Fitting a nanobody to a WYL domain-containing protein

The site on this Staphylococcus aureus WYL domain-containing protein is a patchwork of helices and loops, where greasy side chains lie among charged ones. A binder has to cover nonpolar surface without stranding the polar groups it takes out of water.

Target: MHLQELESKFIKKMYIDPLLSTNRIFEKLKMTIKLRVHESIVERLLDFCDYDSFRQENNRYYVVDFPFIDNSYYFGLILSFGDKCEVIEPTEIRNKMKQTIKKMADNYK

Starting nanobody: QVQLQESGGGLVQAGGSLRLSCAASGNSLSIGIMGWYRQAPGKEREFVAAILSVGITEYADSVKGRFTISRDNAKNTVYLQMNSLKPEDTAVYYCASDFSYYWGQGTQVTVSS

Both chains are numbered sequentially, without an antibody scheme. All structures and binding outcomes here are computed predictions, and none comes from an experiment. Each mutant carries swaps in the nanobody and is compared with the parent, the best design so far.

We begin with I31→V/I33→F/L52→E, in CDR1 and CDR2. The starting nanobody has no reliable placement on the target, so the old residues have no known partners. Predicted affinity decreases. The mutant is also unplaced, leaving no contacts to explain why.

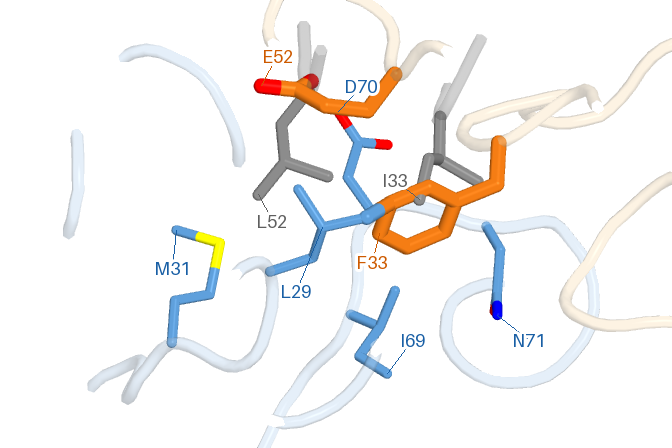
I33→F/L52→E near target L29, M31 and D70, with old side chains gray, new ones orange and target residues blue. In every panel, a dashed line is a polar contact in that particular model; some don't hold up in repeat predictions, and the text doesn't count them.

S53→V replaces a CDR2 serine, likewise without assigned contacts. The swap is predicted to be neutral, the docking remains uncertain, and the parent stays.

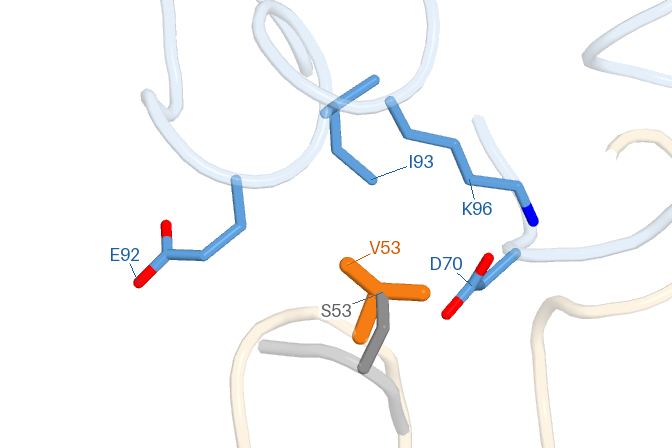
S53→V near target D70, E92, I93 and K96.

F99→Y/Y101→F moves a hydroxyl between CDR3 rings whose partners are unknown. The pair is predicted to be harmful, and with no dependable pose the cause is obscure.

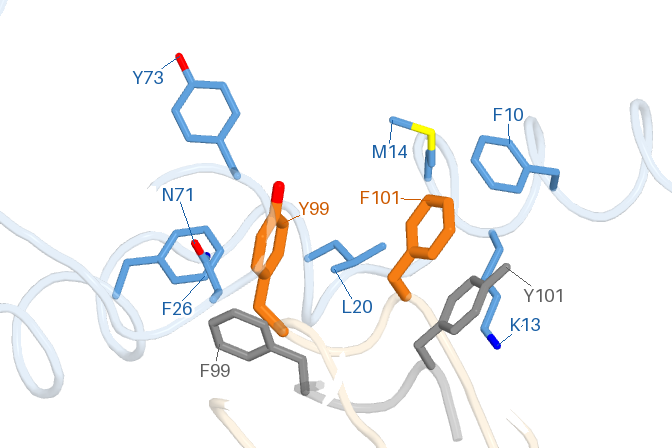
F99→Y/Y101→F near target M14, L20 and F26.

L29→F/I56→R changes unplaced aliphatic residues in CDR1 and CDR2. The modelled interface improves, giving a new parent with a defined pose. F29 lies against target S72, F75, L79, K96, M97 and T100, and makes a backbone hydrogen bond with S72. R56 bonds to the backbone of target K28, L29 and K30. A ring on a largely nonpolar patch and a guanidinium near carbonyls both make sense, but their shares cannot be separated.

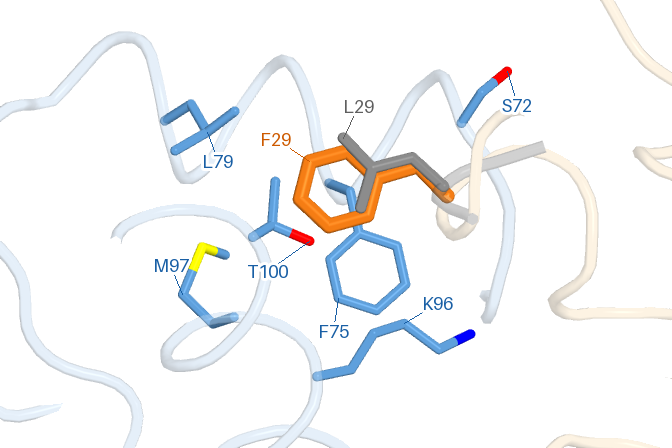
L29→F among target F75, L79, K96, M97 and T100.

Next comes I33→V/E58→Y. In CDR1, I33 touches target L29 and D70 and pairs with the D70 backbone; in CDR2, E58 rests on target K28 and L29. Predicted affinity decreases sharply, and the pose dissolves. Lost packing at 33 or lost charge beside the lysine could be responsible.

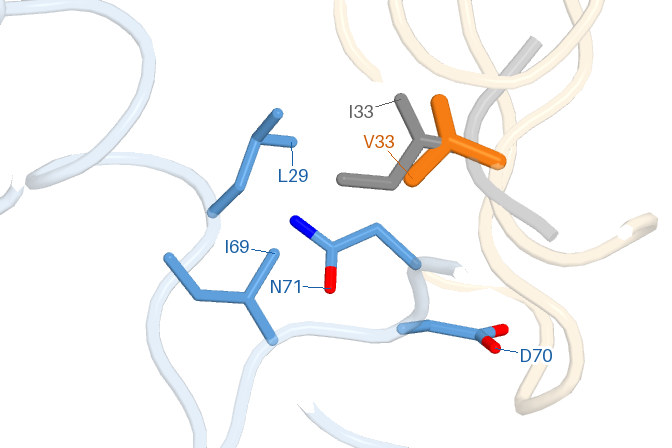
I33→V near target L29, I69, D70 and N71.

E58→P alters only the glutamate lying on target K28 and L29. The modelled interface deteriorates badly, with no credible docking left. Proline removes both the charge and a backbone NH, so it may disturb the nanobody's own strand as well as the contact.

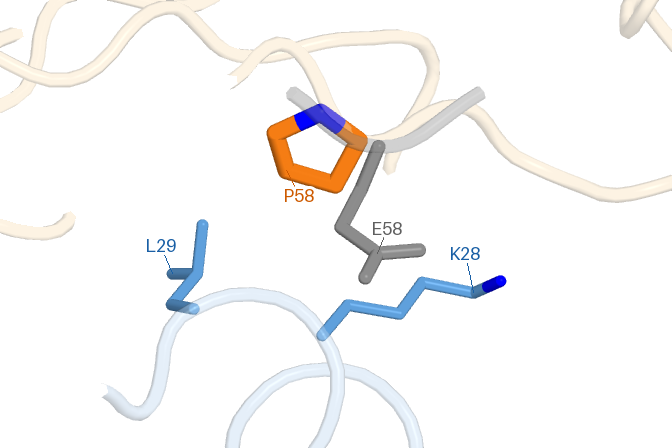
E58→P beside target K28 and L29.

F99→K replaces the CDR3 ring that sits against target M14 and F26. This is predicted to be very harmful, and the mutant cannot be placed. Burying a charge against nonpolar neighbours is the likely cost.

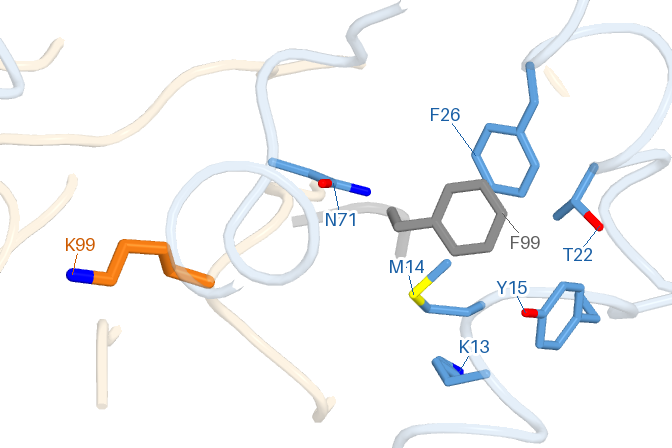
F99→K laid onto the parent's pose, near target M14, T22 and F26.

S28→L/F99→Y changes the same ring along with a CDR1 serine that hydrogen-bonds to target T100. Predicted affinity holds steady, and we keep the parent. The new leucine touches target Q99 and bonds through its backbone to K96, while the tyrosine meets target L20, F26 and I69. R56 slips off target L29. Contacts seem to be traded without net gain.

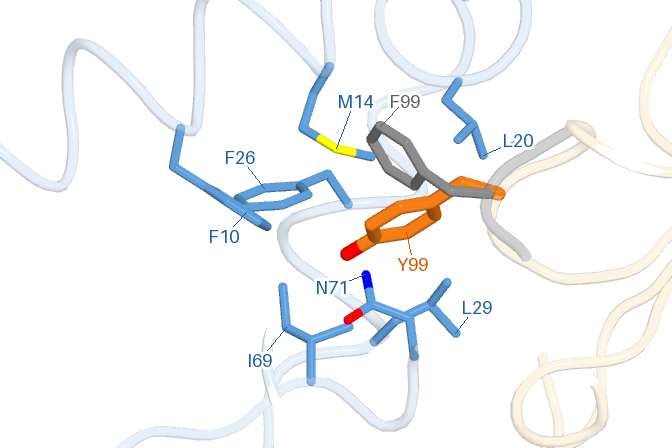
F99→Y near target L20, F26 and I69.

R56→P removes the arginine that bonds to the target backbone from K28 to K30. The modelled interface deteriorates severely and loses its defined pose. Proline cannot reach along that stretch, and it probably distorts CDR2.

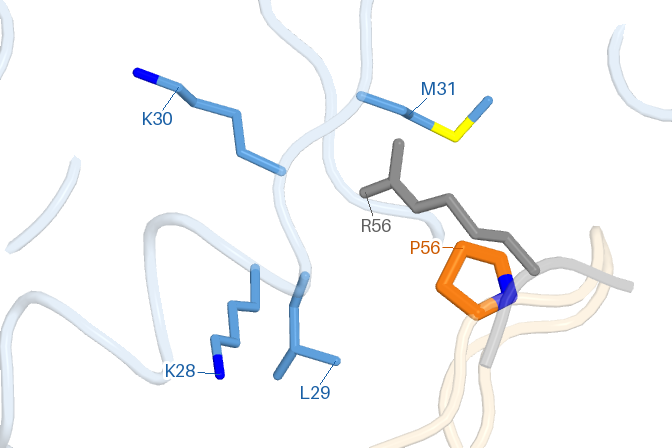
R56→P beside target K28, L29, K30 and M31.

With S53→F, we replace a serine whose side chain bonds to target D70 and K96 and whose backbone also bonds to D70. Predicted affinity decreases, and the placement becomes unreliable. The ring may simply be too large here.

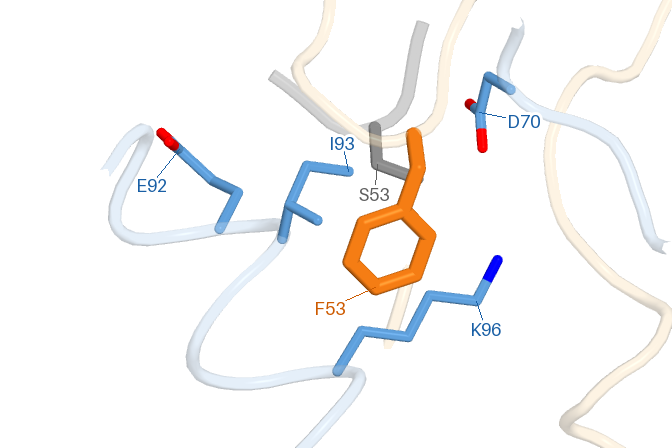
S53→F near target D70, E92, I93 and K96.

S100→P changes a CDR3 serine that only grazes target D17 and L20. The swap is predicted to be helpful and is carried forward. P100 settles against target L20, and the F99 backbone gains a hydrogen bond to target N71, although S53 and R56 each give up some contact. Proline plausibly steadies this loop while offering the leucine a nonpolar face.

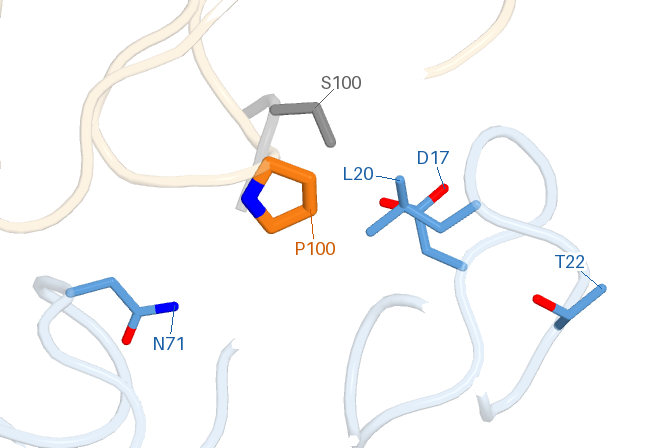
S100→P near target D17, L20 and N71.

F29→W/D98→Y enlarges both the ring on the target's F75/L79 patch and a CDR3 aspartate that bonds to the side chain and backbone of target S72. Predicted affinity decreases steeply, and no trustworthy pose survives. The indole may not fit, or the carboxylate may be needed; this mutant cannot say which.

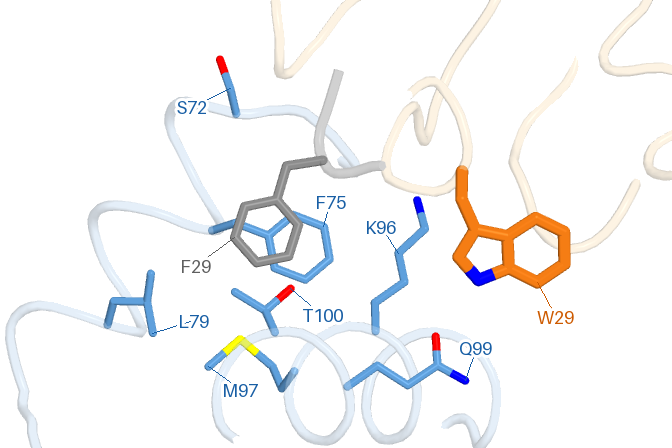
F29→W laid onto the parent's pose, near target F75, L79 and M97.

S53→P acts on a serine that now bonds only to target D70. It is predicted to be strongly harmful, leaving the nanobody without a clear docking position. I suspect CDR2 needs a backbone shape or an NH that proline denies it.

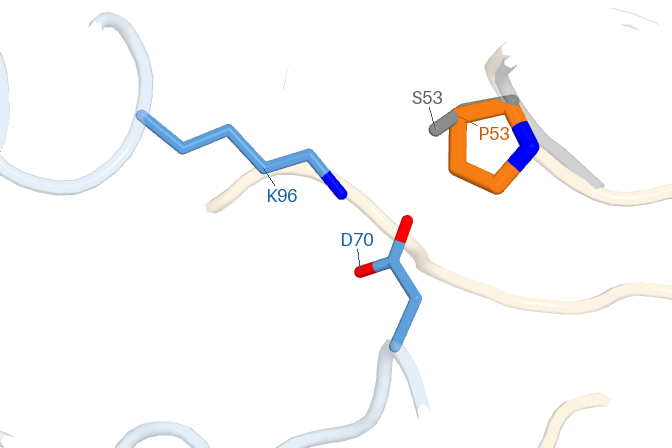
S53→P laid onto the parent's pose, near target D70 and K96.

Now consider S28→N/L52→N/S53→V. The S28 backbone bonds to target K96, L52 brushes target L29 and M31, and S53 bonds to target D70. The modelled interface improves, and this mutant becomes the parent. The pose shifts: N28 bonds to target Q99, N52 bonds to the target L29 backbone, and V53 lies against target D70, E92 and I93, with a backbone bond to D70. E58 and F99 reach target I25, while F29 exchanges some contacts for target G76. Valine alone did nothing for the unplaced starting design, so its value may depend on context, and no single swap can take the credit.

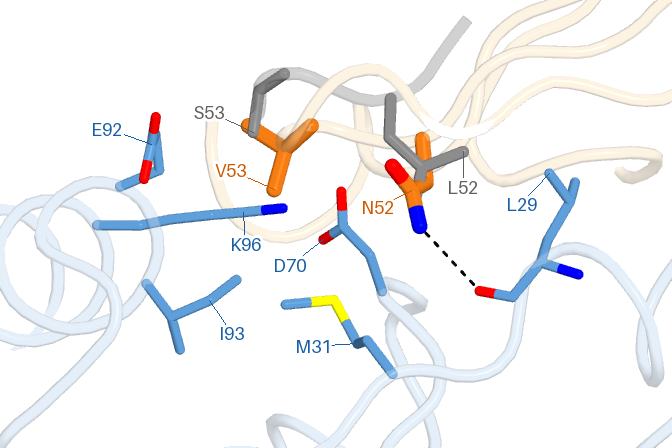
L52→N/S53→V near target L29, M31, D70, E92 and I93.

N52→R lengthens the residue bonded to the target L29 backbone. Predicted affinity decreases drastically, and the model no longer settles on a pose. Arginine probably overshoots a partner that the short amide reaches neatly, and it brings positive charge toward target K28 and K30.

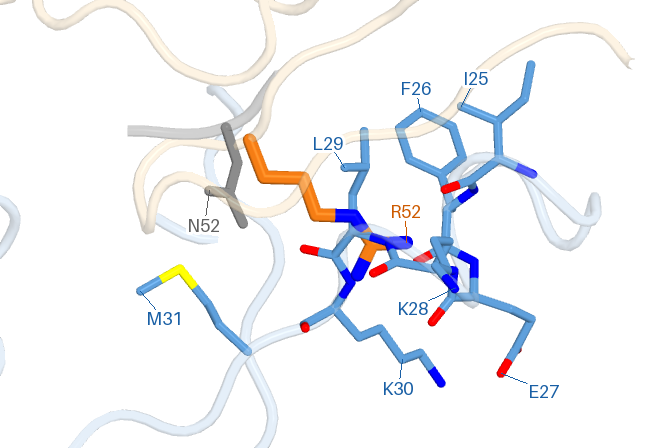
N52→R laid onto the parent's pose, near target K28, L29, K30 and M31.

R56→Y replaces an arginine now bonded just to the target K30 backbone. The change is predicted to be harmless but no gain, so arginine stays. Y56 spreads over target L29, K30 and M31, suggesting that packing can substitute for the hydrogen bond.

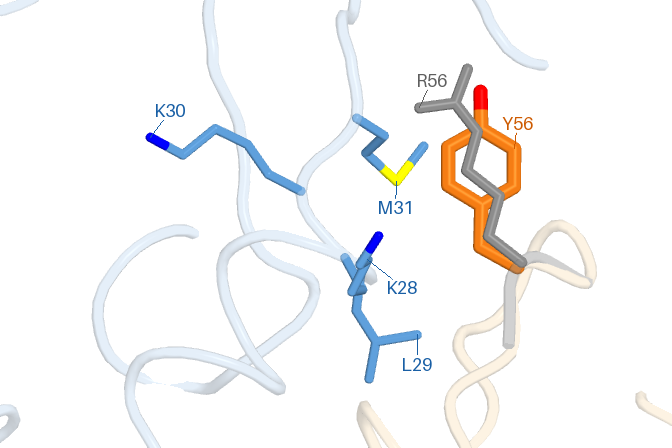
R56→Y beside target L29, K30 and M31.

In F99→L/Y101→R, the old phenylalanine touches target I25 and the tyrosine skims target K13, P18 and L19. Predicted affinity increases, and both swaps are kept. L99 retains the I25 contact, and R101 only just reaches target S72. Elsewhere, N28 leans on target K96, and F29 regains target M97 and its backbone bond with S72, though other packing is lost. The benefit may be an indirect reseating of CDR1, since the swapped residues' own contacts explain little.

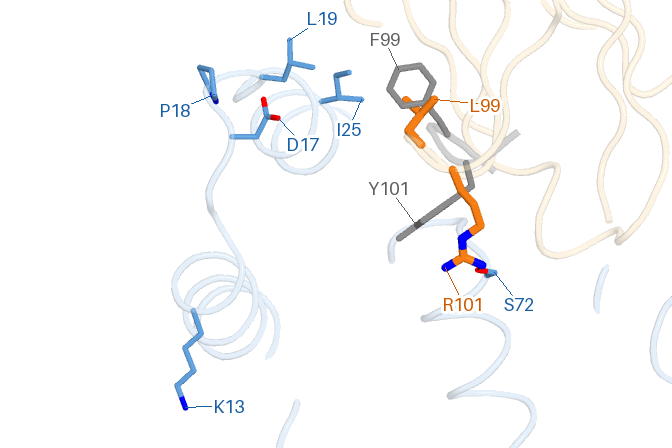
F99→L/Y101→R near target K13, P18, I25 and S72.

S30→G trims a CDR1 serine with only a glancing contact to target S72. The modelled interface improves, making this the parent. Glycine has no persistent partner, but N28 gains hydrogen bonds to the backbone and side chain of target K96, and N52 meets target M31. The freer backbone probably lets its neighbours sit better.

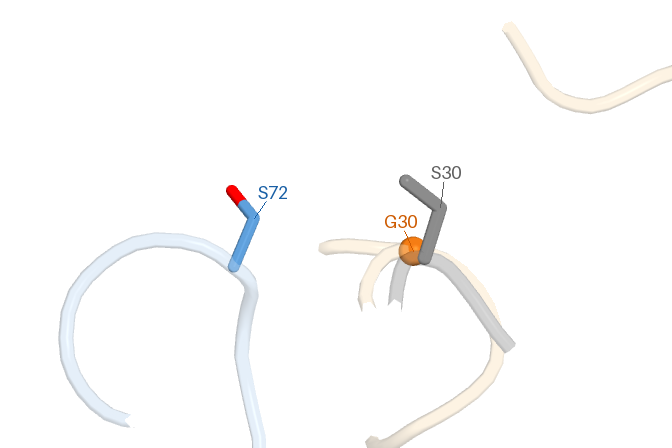
S30→G beside target S72.

V53→T puts a hydroxyl on the residue that lies against target D70 and E92 and bonds to D70 through its backbone. The swap is predicted to be harmful. T53 keeps those contacts and adds side-chain bonds to target D70 and K96, but N28 loses its bonds to K96. The threonine may be competing for that lysine, so a locally attractive bond costs CDR1 its grip.

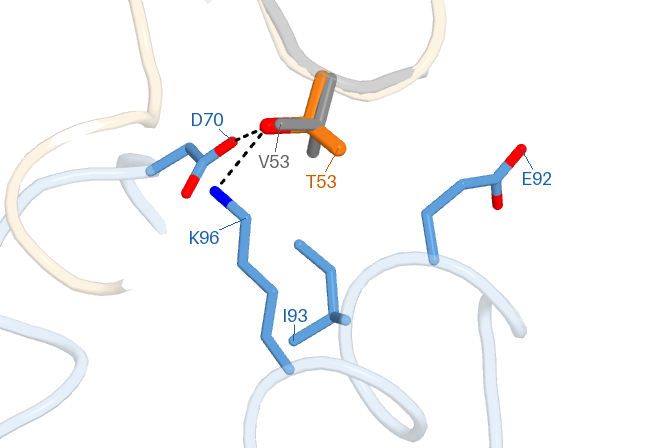
V53→T near target D70, E92, I93 and K96.

The best design overall is the one that gained G30. It carries S28→N/L29→F/S30→G/L52→N/S53→V/I56→R/F99→L/S100→P/Y101→R, has a confidently modelled interface, and is predicted to bind far better than the start.

Final nanobody: QVQLQESGGGLVQAGGSLRLSCAASGNNFGIGIMGWYRQAPGKEREFVAAINVVGRTEYADSVKGRFTISRDNAKNTVYLQMNSLKPEDTAVYYCASDLPRYWGQGTQVTVSS

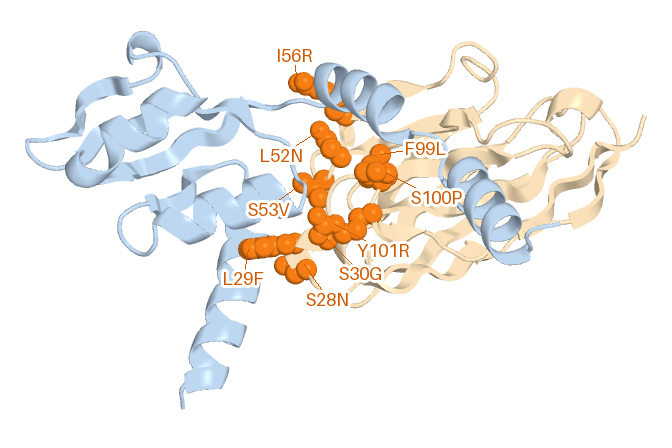
The final complex, with the target pale blue, the nanobody pale orange and side chains that differ from the start as orange spheres.

For this target, the predictions favor a CDR1 that sets F29 on the patch of target F75, L79, M97 and T100, with N28 bonding to target K96 and Q99 and a flexible glycine at 30. I33 pairs with the target D70 backbone and covers target F26 and L29. In CDR2 they favor a short amide at 52 for the target L29 backbone, a small nonpolar valine at 53 against target D70 and E92, arginine or tyrosine at 56, and glutamate at 58 beside target K28. In CDR3 they favor keeping D98 on target S72, with an uncharged, greasy residue at 99 and proline at 100. Several of these preferences rest on combined swaps. The models argue against proline at 53, 56 or 58, arginine at 52, lysine at 99, phenylalanine or threonine at 53, and enlarging 29 and 98 together.